Variants of a helical minibinder against the methyltransferase RsmD

The starting design was a 66-residue minibinder that laid two helices against an arginine-rich surface of the 16S rRNA (guanine(966)-N(2))-methyltransferase RsmD. All structures and binding effects were computed rather than measured, and they may be mistaken.

Target sequence: MGTLTITGGTLRSRRVPSPPGRAVRPTPARVKEALFSILGTRVDDARVLDLFAGSGALGFESLSRGAAHVTFVEKHRPTADGLRATARDLGVADRVEVIAAPAERAVRAVGGRYDLVFADPPYAQPYPVAAFGTLRARRAIDAATTVVYEHASRDAAPDDPAMRVERTERYGEVALAFLRPTEEAA

Starting binder sequence: NVEELKDQIKDKVHELKVILRFIDIILSKGVKSKKDEELLKEDFEEAKDIIKMIKDLVKKLEKAMQ

This is the structural model for those sequences.
Amino acid sequence: MGTLTITGGTLRSRRVPSPPGRAVRPTPARVKEALFSILGTRVDDARVLDLFAGSGALGFESLSRGAAHVTFVEKHRPTADGLRATARDLGVADRVEVIAAPAERAVRAVGGRYDLVFADPPYAQPYPVAAFGTLRARRAIDAATTVVYEHASRDAAPDDPAMRVERTERYGEVALAFLRPTEEAA
Amino acid sequence: NVEELKDQIKDKVHELKVILRFIDIILSKGVKSKKDEELLKEDFEEAKDIIKMIKDLVKKLEKAMQ
């Protein structure tokens, strides 16, 4: 069982468990630092949705850096239980909700609007077009929302008319696509 | 101890709230497919299991508070 380190903010140097039941490579600390540098003040007081949470590294980093609230979505129940335990250990349980369900189910049950969405599905899973569509239809995300989609560098950037690619960053085998929901025509 | 039991109860209450949201979504839209029926059945069974766990934890809490 490994651990991941929070790299900035009020919880810097705190460790987050990486449960052994998942075959997911962690986002390198260097990539996480670059990501949060790019996000900048968008994290301040943000409502965050971590749609494929895993260990919760990005969501907990967001809380450390000033996010107001994180909803973690994680379909693997033991991993979801671990997210709740980590939130208590870090003293942030009052700013965390955990939904133990596949992303496609969970997006129907989330409440309110999100400023920031992380989507880091396992590389074998496709771009989550249906989940994003549901979030848009429910107005849980809009043109002011930043969506960060992590994918393999060897794959093309997503081609989704409902989600405009604002920026792409590559860090070795990892690529980050920064997306904005498009406004629908009146 | 009492605080651990309270934390466990809170966790199960949150889990139950999530399952009830899923049930409400299916019932509100109507059961239209075999997939909907299977999901609803699974959600009901999970809700029943969580309720049983809460009942057992409440009994333990009551004894610990005597």

On the binder's first helix, Asp11, Glu15 and Arg21 formed salt bridges with target Arg88, Arg84 and Glu97, respectively. Further along, Phe22 rested against target Ala101, Arg105, Ala106 and Ala109, and Ile25 against Arg108 and Ala109. From the second helix, Asp43 paired with target Arg105 and Glu46 with target Arg77. Each candidate was made from, and compared with, the best design so far, called the template.

The first candidate changed binder Glu4, which had no lasting contact with the target, to Ile. Computed binding stayed about the same, and the edit was not kept. Ile4 also made no steady contact, which probably explains why the loss of charge mattered so little.

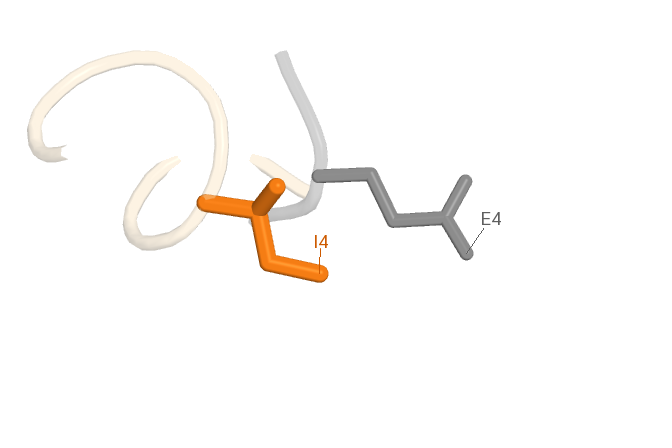
Glu4 to Ile, with the old side chain gray and the new one orange; target residues, blue in the close-ups, are here too distant to be drawn. Only one of the repeated predictions is pictured each time, with dashes for its possible hydrogen bonds; some don't hold up in repeat predictions, and the text doesn't count them.

On the second helix, Asp43 to Leu and Glu46 to Ile together replaced the partners of target Arg105 and Arg77. The modelled interaction got weaker, and the template was retained. This candidate could not be placed reliably on the target. Losing the salt bridges was a plausible cause, although the two edits could not be separated.

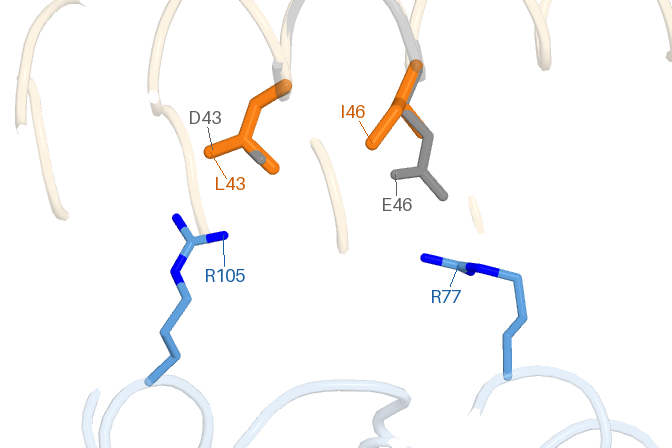
Asp43 to Leu and Glu46 to Ile, laid onto the template's pose beside target Arg77 and Arg105.

His14 to Phe was combined with Glu46 to Asn. The histidine had no steady partner, while the glutamate paired with target Arg77. Computed binding went up, and this candidate became the template. Phe14 lay against Glu97 and Ile99 on a target strand, and binder Val18 also reached Ile99. Asn46 only grazed Arg77, and binder Arg21 lost its bridge to Glu97. New nonpolar packing on the strand may have outweighed the lost charge pairs, but neither edit was tested alone.

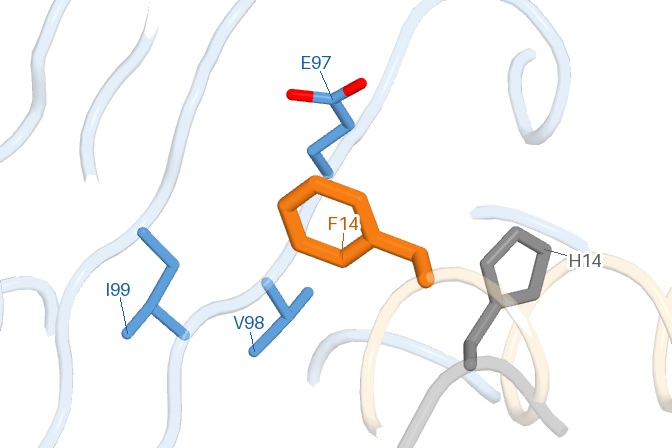
His14 to Phe, with target Glu97, Val98 and Ile99.

Phe14 to Arg then exchanged the ring lying on target Glu97 and Ile99 for a flexible, positive side chain. The result was a weaker modelled interaction, so Phe14 stayed. Arg14 merely brushed target Ala93 and did not pair with Glu97. Binder Arg21 regained its bridge to Glu97, but this apparently could not make up for the lost packing.

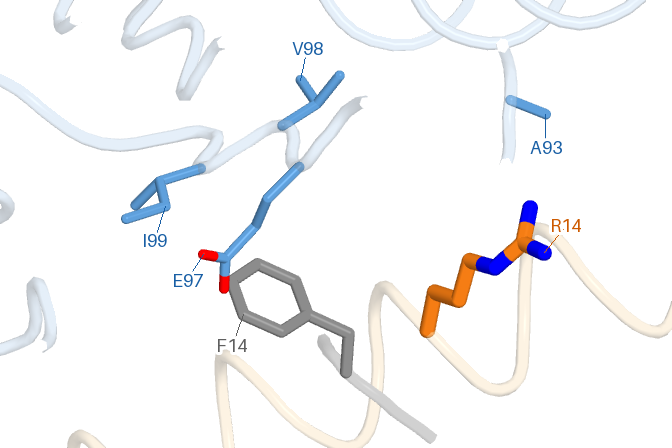
Phe14 to Arg, with target Ala93, Glu97, Val98 and Ile99.

Binder Glu15, which in this template bridged target Arg77 and Arg84 while lying near the like-charged Asp81, was shortened to Asp. The modelled interaction got stronger, and the edit was carried forward. Asp15 kept both bridges and remained near Asp81. Elsewhere, binder Asp7 gained a bridge to target Arg88 and binder Ile50 met Arg77, while Val18 and Phe22 gave up some packing. The shorter acid may have let the helices settle more favorably against the arginines.

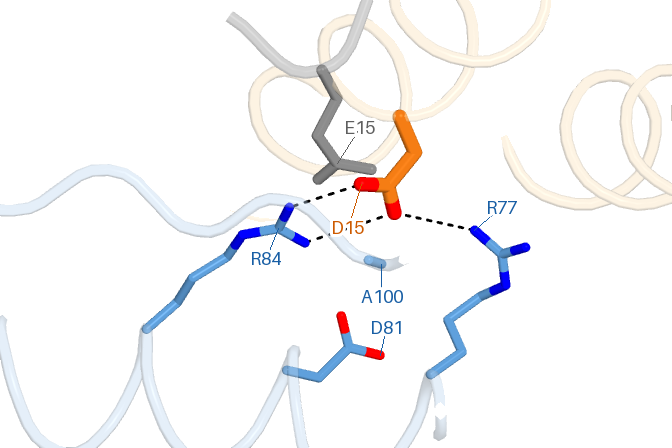
Glu15 to Asp, among target Arg77, Asp81, Arg84 and Ala100.

Arg21 to Leu altered a binder residue that touched target Ala109 and hydrogen-bonded to its backbone. Computed binding rose, making this the new template. Leu21 kept the contact with Ala109 without the hydrogen bond. A compact nonpolar side chain probably suited the alanine's methyl group, and removing a positive charge may have helped on so basic a surface.

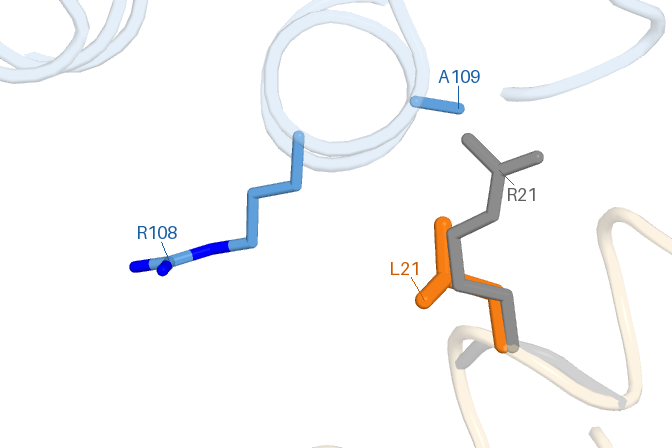
Arg21 to Leu, beside target Arg108 and Ala109.

The next candidate carried Asp7 to Trp and Phe14 to Trp. Asp7 had paired with target Arg88, and Phe14 had covered Glu97 and Ile99. Computed binding went down, and both edits were dropped. Trp7 leaned on Arg88 without a salt bridge, while Trp14 kept Glu97 and hydrogen-bonded to the backbone of target Val98 but lost Ile99. Either the missing charge pair or the missing nonpolar contact could have been responsible.

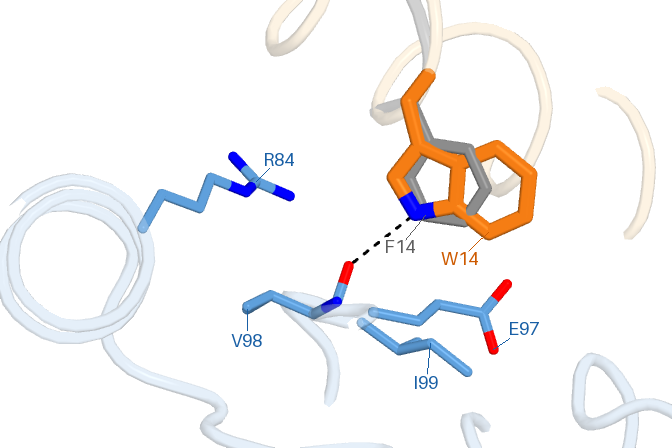
Phe14 to Trp, with target Arg84, Glu97, Val98 and Ile99.

Asp15 to Glu restored the longer acid at a position that now bridged target Arg84, close to Asp81. The modelled interaction became much weaker, and Asp15 was retained. Glu15 had the same partners, but binder Asp7 lost its hold on target Arg88, and binder Ile50 left Arg77. These contacts had appeared when the acid was shortened, suggesting that its length affected how both helices were seated.

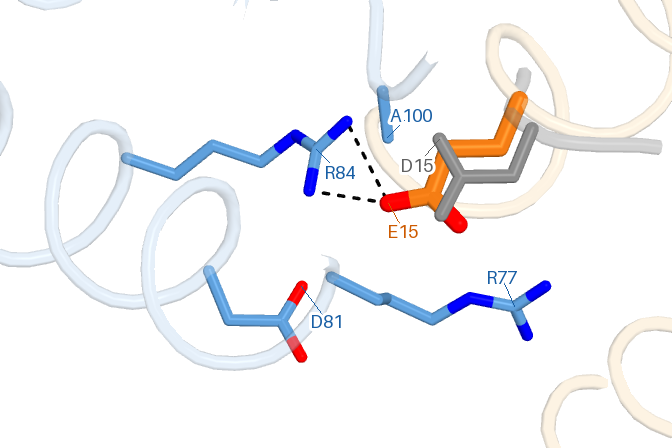
Asp15 to Glu, among target Arg77, Asp81, Arg84 and Ala100.

Phe22 to Tyr added a hydroxyl to the ring that sat against target Ala101 and Arg105. Computed binding fell sharply, and the template stood. Tyr22 preserved that packing and added hydrogen bonds to the backbone of target Arg105 and Ala106, so the contacts alone did not explain the result. Burying a hydroxyl in a tight site may have cost more than those bonds returned.

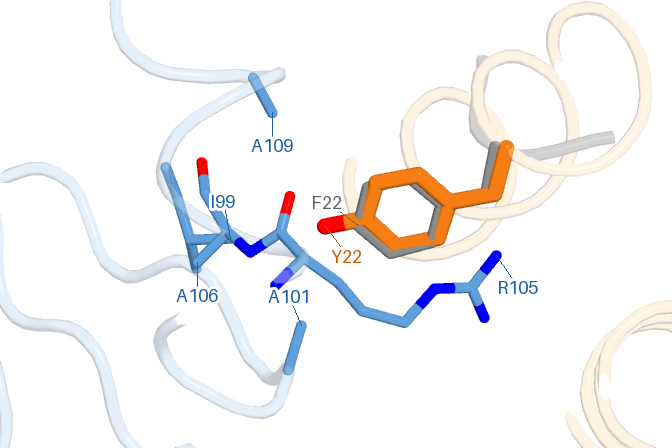
Phe22 to Tyr, with target Ile99, Ala101, Arg105, Ala106 and Ala109.

Asp7 to Lys and Phe14 to Tyr were made together, changing the partner of target Arg88 and the ring on Glu97 and Ile99. The modelled interaction weakened, and neither edit was kept. Lys7 still touched Arg88 but could form no salt bridge with it. Tyr14 lay against Glu97 and hydrogen-bonded to it, but left Ile99. As with the tryptophans, the cost could have arisen at either position.

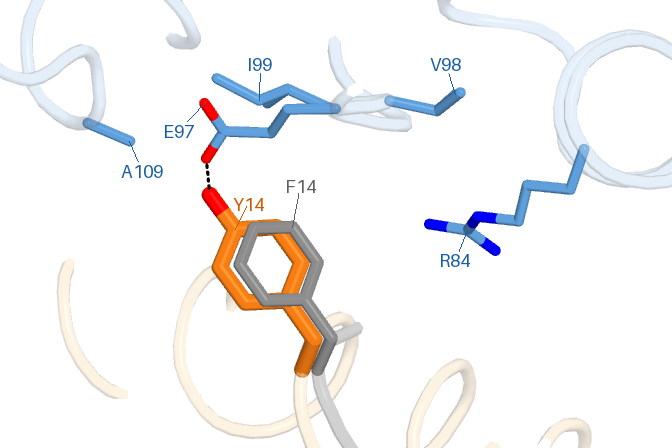
Phe14 to Tyr, with target Arg84, Glu97, Val98, Ile99 and Ala109.

Another candidate joined Asp11 to Tyr with Phe22 to Gln. Asp11 had touched target Arg84 and bridged Arg88, and Phe22 had rested on Ala101 and Arg105. Computed binding dropped far below that of the template, which was kept. No dependable binding arrangement emerged. Removing a charge pair and an aromatic contact at once probably left too little to hold the first helix in place.

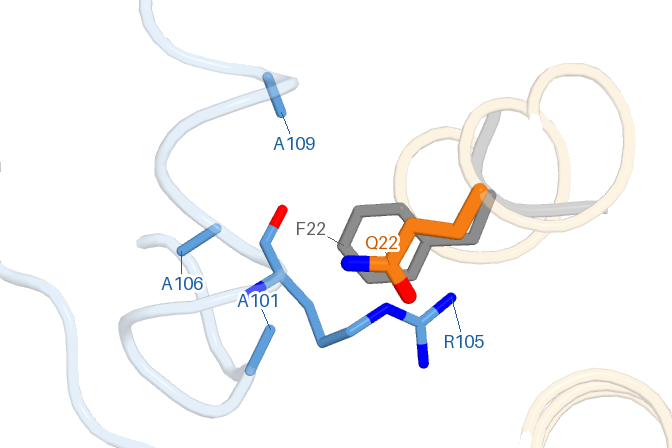
Phe22 to Gln, with target Ala101, Arg105, Ala106 and Ala109.

Lys12 to Phe was paired with Asn46 to Ile. The lysine had formed a salt bridge with target Asp81, near Arg84, while the asparagine only skimmed Arg77. A much weaker modelled interaction followed, and the pair was discarded. Phe12 found no steady partner, Ile46 still hardly reached Arg77, and the binder shifted, separating its Ile50 from that arginine. Loss of the Asp81 bridge likely contributed, although an effect of Ile46 could not be excluded.

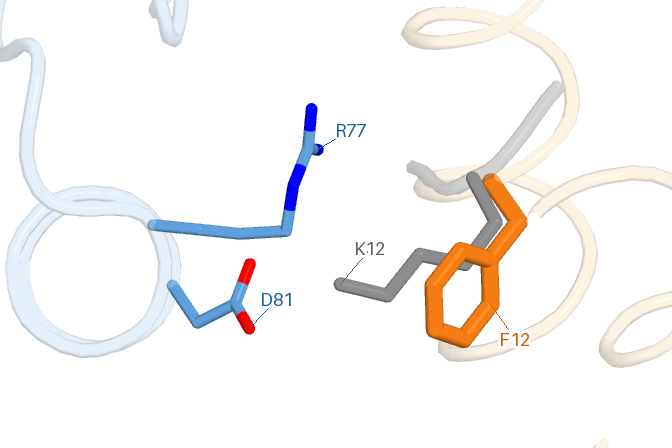
Lys12 to Phe, near target Arg77 and Asp81.

Phe22 to Glu and Lys29 to Tyr replaced the ring on target Ala101 and Arg105 and a positive charge near target Arg108. Computed binding went down steeply, leaving the template unchanged. The binder's position was too uncertain for new contacts to be assigned. A carboxylate would be expected to fit poorly among the target's alanines, but the share due to Tyr29 was unknown.

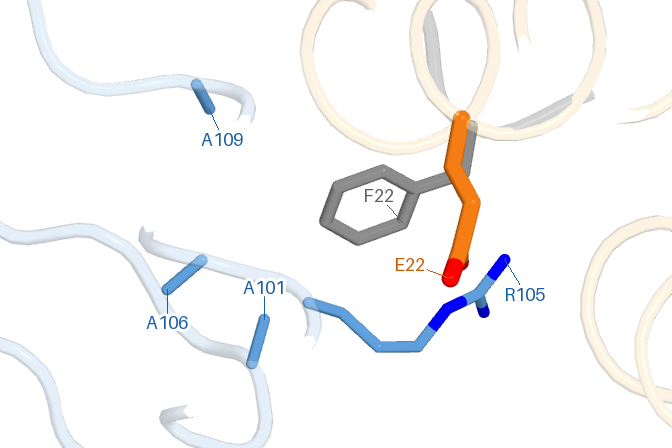
Phe22 to Glu, laid onto the template's pose with target Ala101, Arg105, Ala106 and Ala109.

On the second helix, Leu39 to Trp enlarged a side chain that touched target Arg105. The modelled interaction was essentially unchanged, and Leu39 remained. Trp39 reached target Glu104 as well as Arg105, so the position seemed to tolerate bulk without profiting from it.

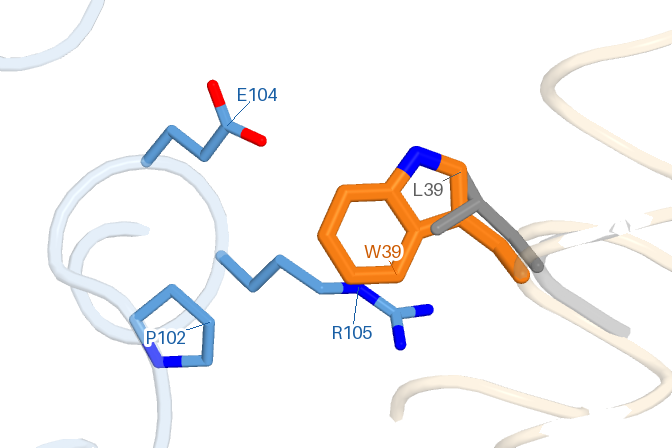
Leu39 to Trp, beside target Pro102, Glu104 and Arg105.

Asp11 to Glu lengthened the acid that lay against target Arg84 and bridged Arg88. Computed binding declined, and the edit was set aside. Glu11 kept both interactions, but binder Asp7 lost its packing and salt bridge with Arg88. The longer side chain may have prevented the two acids from sharing that arginine.

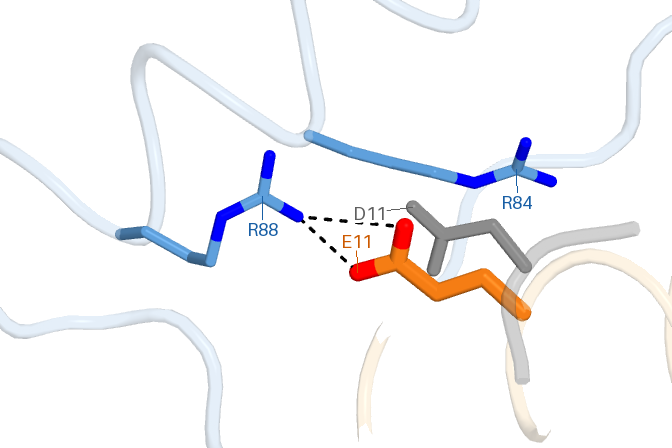
Asp11 to Glu, with target Arg84 and Arg88.

Lys12 to Gln put a neutral polar group in place of the charge that paired with target Asp81 and lay near Arg84. This weakened the modelled interaction, and Lys12 was kept. Gln12 made no lasting contact, suggesting that the attraction to Asp81 had been worth more than any repulsion from Arg84.

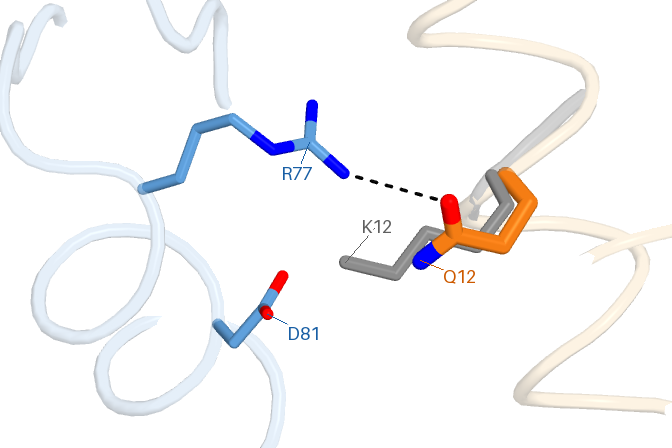
Lys12 to Gln, near target Arg77 and Asp81.

The best design overall was the template carrying His14 to Phe, Glu15 to Asp, Arg21 to Leu and Glu46 to Asn. Its computed binding was far above that of the starting design, and its interface was predicted with confidence.

Final binder sequence: NVEELKDQIKDKVFDLKVILLFIDIILSKGVKSKKDEELLKEDFENAKDIIKMIKDLVKKLEKAMQ

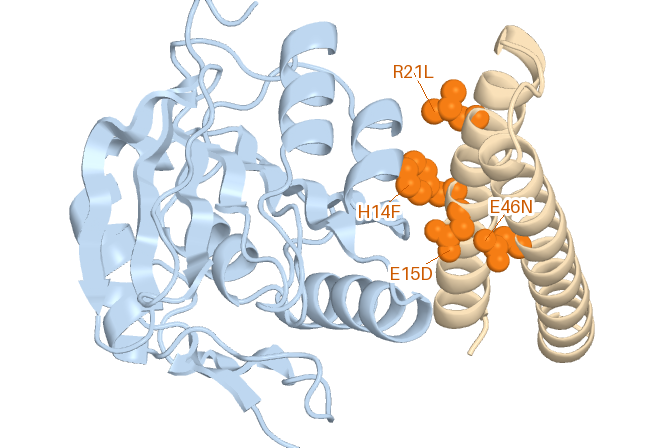
The whole final complex, with the target pale blue, the binder pale orange and the side chains that differ from the start as orange spheres.

Against this target, the predictions favored a first helix with a charged stretch followed by a nonpolar one. Binder Asp7, Asp11 and Asp15 engaged target Arg88 and Arg84, while Lys12 supplied the opposite charge for Asp81. Length mattered as well as charge: Asp was preferred to Glu at positions 11 and 15, even though either acid made the local salt bridge. The favored nonpolar residues were Phe14 on target Glu97 and Ile99, Leu21 on Ala109, and Phe22 on Ala101 and Arg105. Binder Ile25 on Arg108, Asp43 and Leu39 on Arg105, and Ile50 on Arg77 added support, although of these only position 39 was varied alone, and it accepted a larger residue.

The predictions disfavored lengthening the acids at positions 11 and 15 or removing the charge at position 12. Every candidate that replaced Phe14 had lower computed binding, and every one that replaced Phe22 had much lower, although most of these carried a second edit. At those two positions the models favored a plain phenyl ring, even over side chains that offered new hydrogen bonds.